Point mutations in a minibinder against the bacterial toxin RelE

The binder covers a mostly helical surface of the addiction module toxin RelE, where a hydrophobic patch lies among charged side chains, next to a loop and some strand residues.

Target sequence: MLEILYYPEGSRGPVREYLDRLAKDRPKAFARLALDLEVLAAEGGRSQQITVRPLGSKLWELKREYDGIQYRLFFGIRRGIVWLLHNLEKKSAKTPKDDLELARKRLKEVMRQ

Starting binder, 63 residues: SPMTDPAVQRELVRLFRERLERVLEEAGARGEAGTRAARDRVTDEVVSEVLDEFLEALRRAAQ

Structure prediction before any mutation:
Amino acid sequence: MLEILYYPEGSRGPVREYLDRLAKDRPKAFARLALDLEVLAAEGGRSQQITVRPLGSKLWELKREYDGIQYRLFFGIRRGIVWLLHNLEKKSAKTPKDDLELARKRLKEVMRQ
Amino acid sequence: SPMTDPAVQRELVRLFRERLERVLEEAGARGEAGTRAARDRVTDEVVSEVLDEFLEALRRAAQ
């Protein structure tokens, strides 16, 4: 079972804050993402219940469509920990350059810990 | 919101997993869960139903 931690320090940060807002504003979408994260922690990225793709340099993306909105969570795995680094809701087929760059920067920061 | 409490989240996910396992197994036996899209549709419905039931139960317990 992998542990889920939030950039930068484990329990707080921009992804945690986003998920807290989502839980308030769109609780069913939050619940759907929470289930995906539990599956990721329990079964890893090869589970057929979730959509995970590599973005290079140990960076990964979890993608979930729910109720017409596409949620993307960027993460890396290190020493049994899934680090949640960044998120976005854009429907772009490609990951926007700025979001990818930010996620990579944050991954390097957690890898140095 | 009760949805941000880690203990509430753990209980909610446990309820999802228990019901989802049964519903997907039954759908699979009927040939209705063979694709990712079919499984996602079943999962979305279960999440919606379980969340509604869970929040109603919390509301009643607070009264």

All structures and binding outcomes here are computed, with none measured in the lab. Each trial mutates the current lead, meaning the best design so far, and is compared with it.

1. With R39A present, the binder's hold on the target is predicted to loosen sharply. R39, in binder helix 2, only grazes target Q48 and Q49, yet the alanine variant cannot be placed reliably on RelE. Such light contacts do not explain so large a loss.

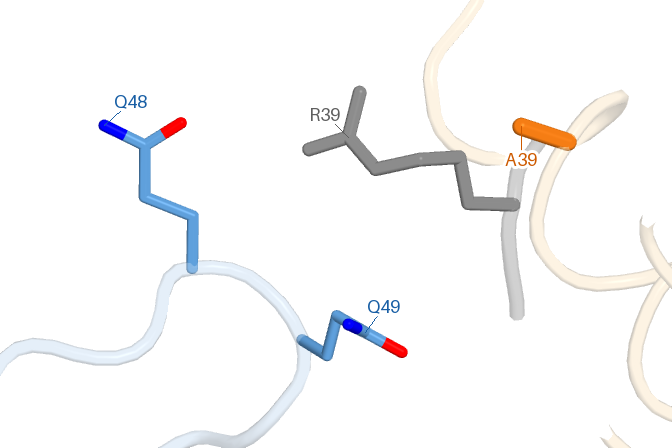
R39A beside target Q48 and Q49, with the old side chain in gray, the new one in orange and target residues in blue. Only one of the repeated predictions is pictured each time, with dashes for its possible hydrogen bonds; the text follows the consensus of the predictions, so the two can differ.

2. In silico, M3T should lower affinity greatly. M3, in the binder's N-terminal loop, rests against target P27 and F30, and with threonine no dependable binding mode emerges. A short, polar side chain probably cannot reach and cover those rings as methionine does.

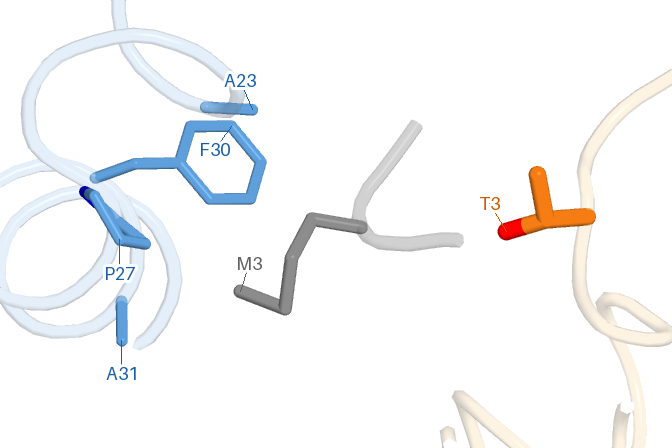
M3T overlaid on the earlier design's pose, with target A23, P27, F30 and A31.

3. D44W is expected to render the binder far less potent at binding RelE. D44, in helix 2, forms a salt bridge with target R32 and lies against target Y66, whereas the variant has no convincing docked position. Tryptophan removes the complementary charge and adds considerable bulk, and either could be responsible.

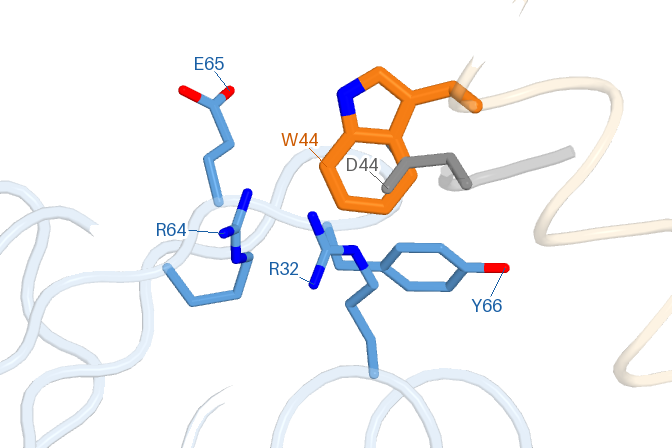
D44W overlaid on the earlier design's pose, near target R32, R64 and Y66.

4. Provided T4G is present, the modelled hold on the target tightens. In the binder's loop, T4 makes a backbone hydrogen bond to target R16 and leans on D20, while glycine only brushes target D20 and K24. However, binder Q9 now hydrogen-bonds to target R16 and D20 and contacts A23. Removing threonine may let the binder settle differently, outweighing the contacts that its M3, R36 and V47 lose with target F30, Q48 and A31, respectively. The T4G variant becomes the current lead.

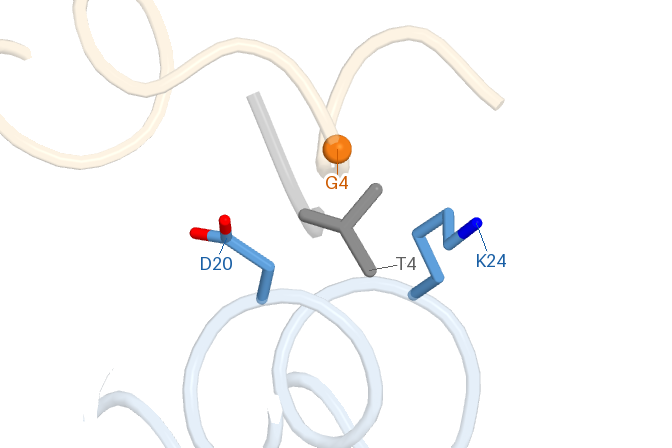
T4G near target D20 and K24, with the old binder overlaid on the new pose.

5. In silico, R36N should reduce affinity. R36, in helix 2, lies against target I50 and hydrogen-bonds to target T51, while asparagine merely skims target Q48. Binder V13 also loses target F30. Arginine's reach seems worth the cost of sitting near another positive charge, target R64.

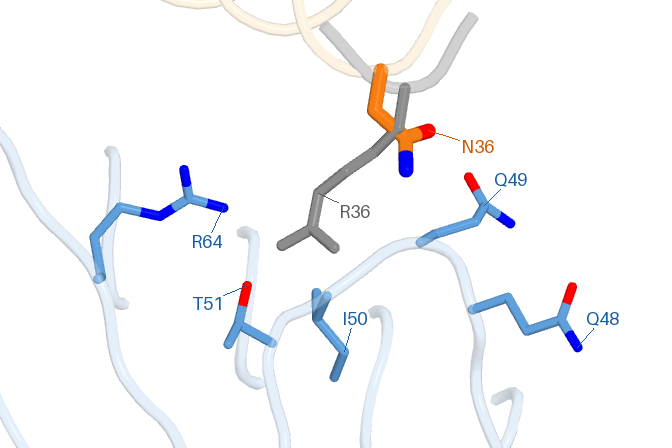
R36N among target Q48, Q49, I50, T51 and R64.

6. L20F makes for a much weaker binder in the prediction. L20, in helix 1, hardly reaches target L35, and phenylalanine makes fuller contact there. Binder M3 regains target F30, but binder V13 loses it, and binder R36 leaves target I50. The larger ring may improve its own packing while disturbing the fit elsewhere.

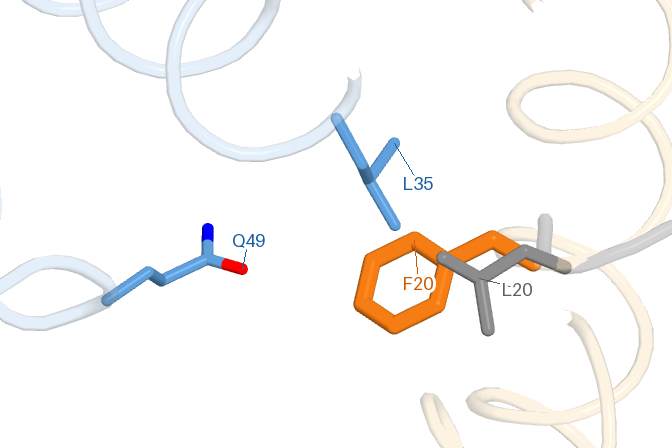
L20F beside target L35 and Q49.

7. With G28A in place, the binder's grip is predicted to stay about the same. Neither residue makes a lasting target contact from this helix 1 position, which probably explains the tolerance. Binder V13 loses contact with target F30 and A34 at no evident cost. The mutation is not carried forward.

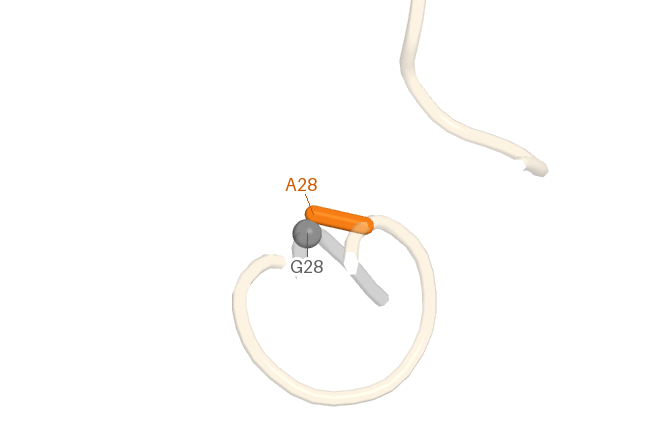
G28A, with no target residue near enough to be drawn.

8. In silico, R39H should leave affinity essentially unchanged. In the current lead, R39 both hydrogen-bonds to target Q49 and rests against it. Histidine keeps only the packing, while binder R36 regains its hydrogen bond to the backbone of target Q48. Alanine's failure, although in the starting design, suggests that position 39 needs enough side chain to meet this target loop. The current lead keeps arginine.

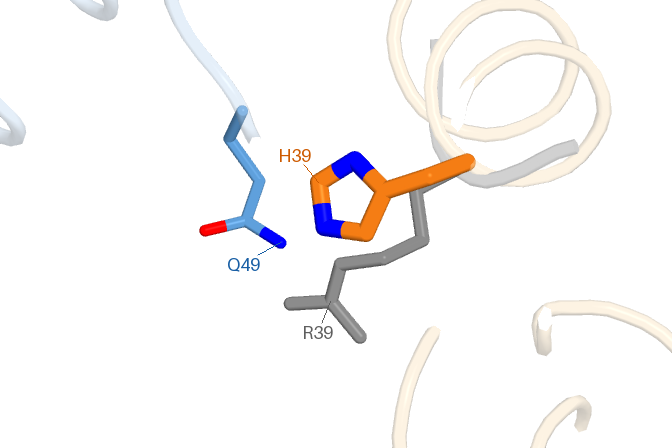
R39H next to target Q49.

9. V47T is predicted to render the binder less potent at binding the target. Both side chains sit against target K28 from helix 2, so the contacts alone do not explain the drop. Threonine has nearly valine's shape but swaps a methyl for a hydroxyl, which may be costly to shield from water here.

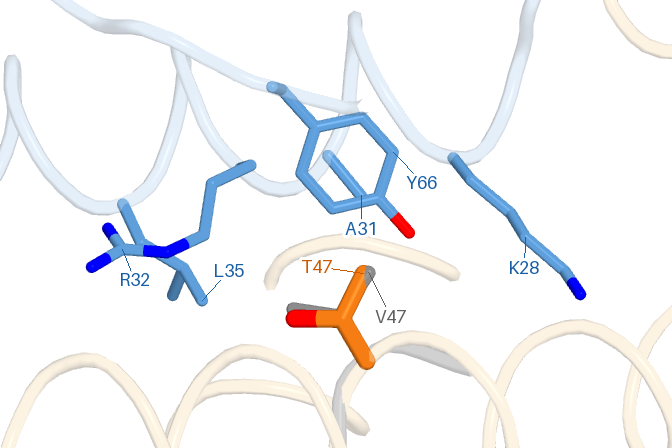
V47T among target K28, A31, R32, L35 and Y66.

10. Once D52V is present, the computed hold on RelE loosens greatly. D52, in helix 2, forms a salt bridge with target K28, and the valine variant finds no well-defined placement. The likely cause is the loss of a negative partner for that lysine.

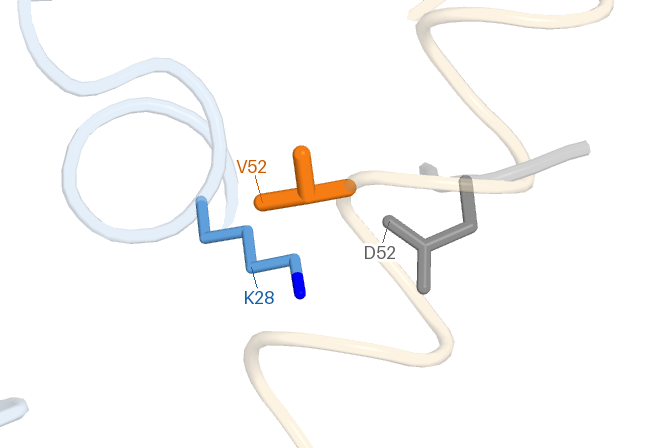
D52V overlaid on the earlier design's pose, beside target K28.

11. In silico, F16T should raise affinity substantially. F16, in helix 1, presses on target A31 and L35, whereas threonine scarcely meets L35. In exchange, binder L12 reaches target A31 and binder V47 contacts target R32. Plausibly the ring props the surfaces apart, and a smaller residue lets both binder helices seat better. F16T joins T4G in the current lead.

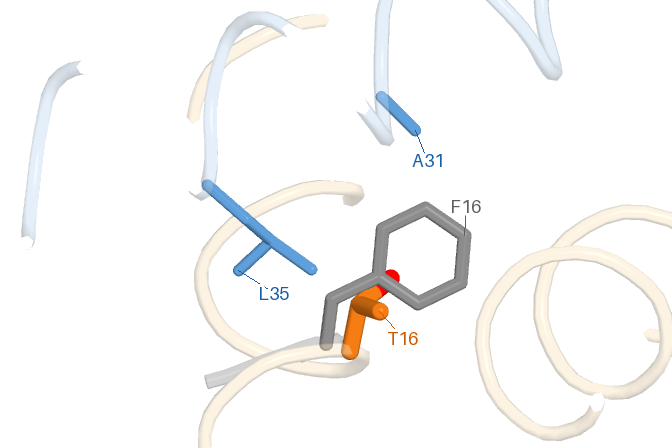
F16T facing target A31 and L35.

12. S48Y leaves the binder with far weaker predicted binding. S48, in helix 2, nestles against target K28 and hydrogen-bonds to it, while tyrosine finds no stable contact. The binder shifts, and its R36 and D44 lose their packing with target Q49 and Y66, respectively. There appears to be too little room here for an aromatic ring.

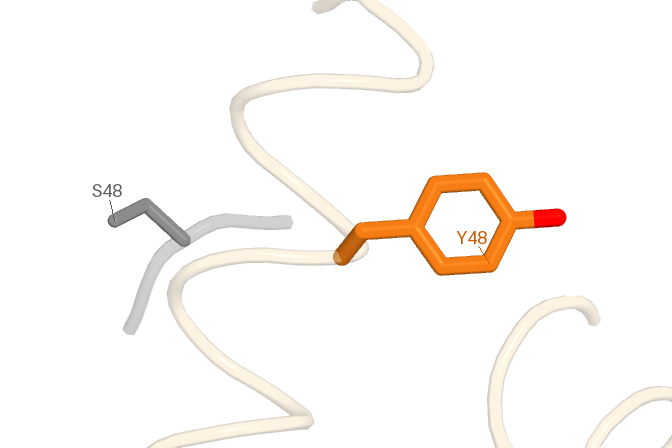
S48Y with the old binder overlaid on the new pose and no target residue close enough to draw.

13. Provided L51T is present, the binder's hold is expected to tighten. Threonine keeps leucine's contacts with target P27 and K28 from helix 2. The gains come elsewhere: binder L55 meets target P27, binder M3 meets target K24, and binder R36 hydrogen-bonds to the backbone of target Q48. Trimming a side chain may again allow a closer overall fit. The current lead now carries T4G/F16T/L51T.

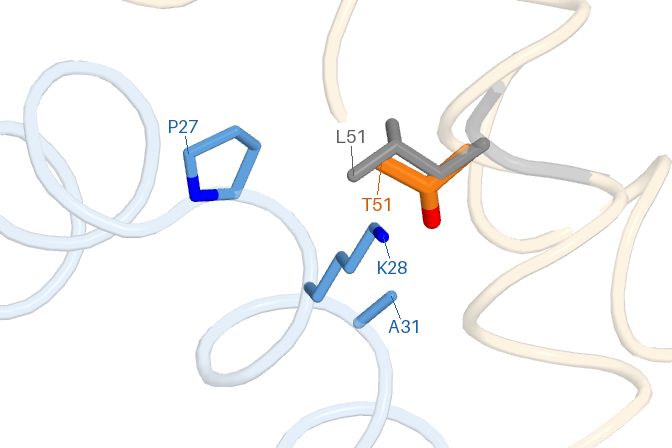
L51T beside target P27, K28 and A31.

14. In silico, G4P should not appreciably alter affinity. Glycine only grazes target D20 and K24, while proline settles against K24 and binder S1 and M3 lose their contacts with it. This looks like an even trade, and it suggests that the loop does not need glycine's flexibility. Proline is not kept.

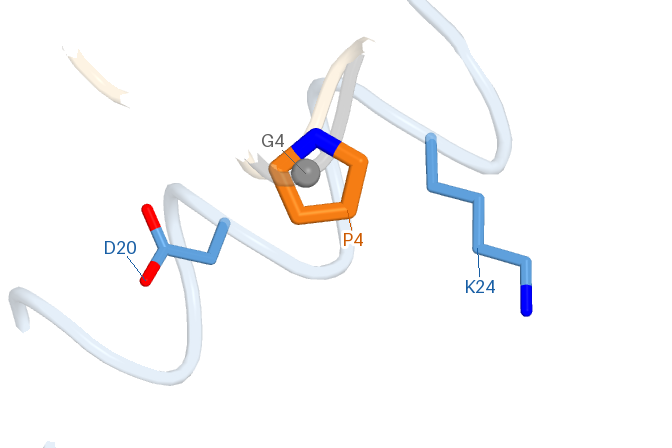
G4P near target D20 and K24.

15. G4H renders the binder neither stronger nor weaker in predicted binding. Glycine lightly touches target D20 and K24, and histidine just brushes D20. Since a much larger residue is tolerated, small size alone probably does not explain glycine's advantage over threonine. The current lead retains glycine.

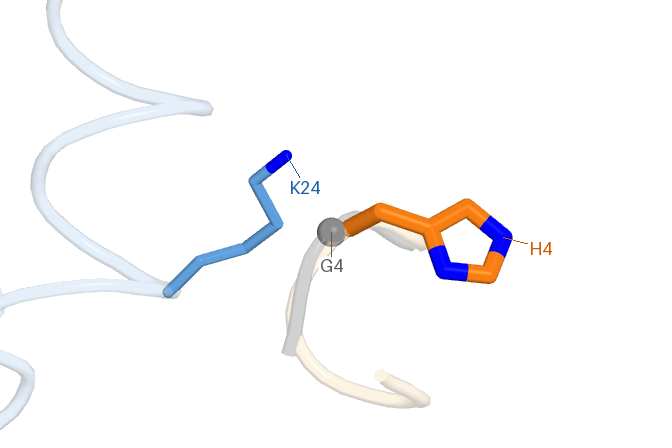
G4H near target K24.

16. With D52E present, the modelled grip on the target holds steady. Glutamate preserves aspartate's salt bridge to target K28 and adds some packing against it. Set beside the valine result, this suggests that charge matters more than exact length at binder position 52. Aspartate stays.

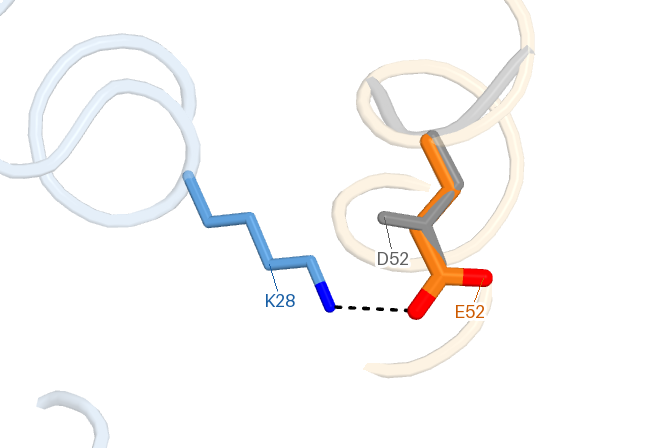
D52E beside target K28.

The best design of the series is T4G/F16T/L51T, which is predicted to bind far better than the start and has a confidently modelled interface.

Final binder: SPMGDPAVQRELVRLTRERLERVLEEAGARGEAGTRAARDRVTDEVVSEVTDEFLEALRRAAQ

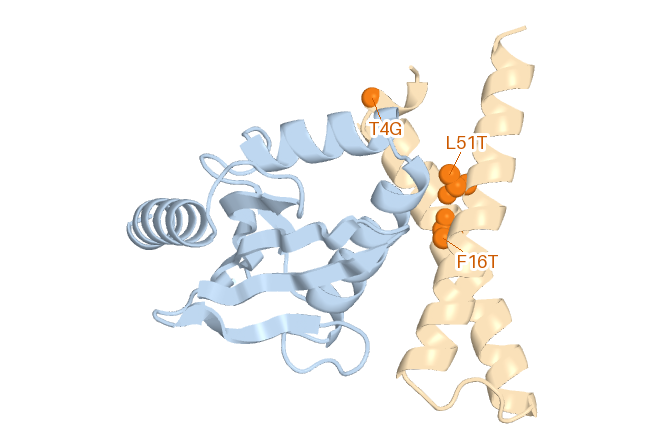
The final complex, with RelE in pale blue, the binder in pale orange and the T4G/F16T/L51T sites as orange spheres.

The predictions favor a binder whose helix 2 meets RelE's basic residues with acidic ones: binder D40 with target R32 and R64, binder D44 with target R32, and aspartate or glutamate at 52 with target K28. Around that lysine, they prefer a nonpolar valine at binder position 47 and a small hydrogen-bonding serine at 48. Facing target Q48 to T51, they favor a long arginine at binder position 36 and arginine or histidine at 39.

Nearer the N-terminus, the preferred design has hydrophobic M3 against target A23 and K24, polar Q9 bonded to target R16 and D20, and R17 paired with target E38. Binder L12 and V13 cover target F30, A31 and A34. The roles of binder positions 9, 12, 13, 17 and 40 rest on modelled contacts alone, since none is mutated. Binder position 4 does about equally well with glycine, proline or histidine.

The computed results argue against removing the acids at binder positions 44 and 52, placing threonine at 3, 4 or 47, or cutting back to asparagine at 36 or alanine at 39. They also discourage bulk against the target's helical face: threonine outperforms phenylalanine at 16 and leucine at 51, and the aromatic rings tried at 20, 44 and 48 all sharply weaken predicted binding.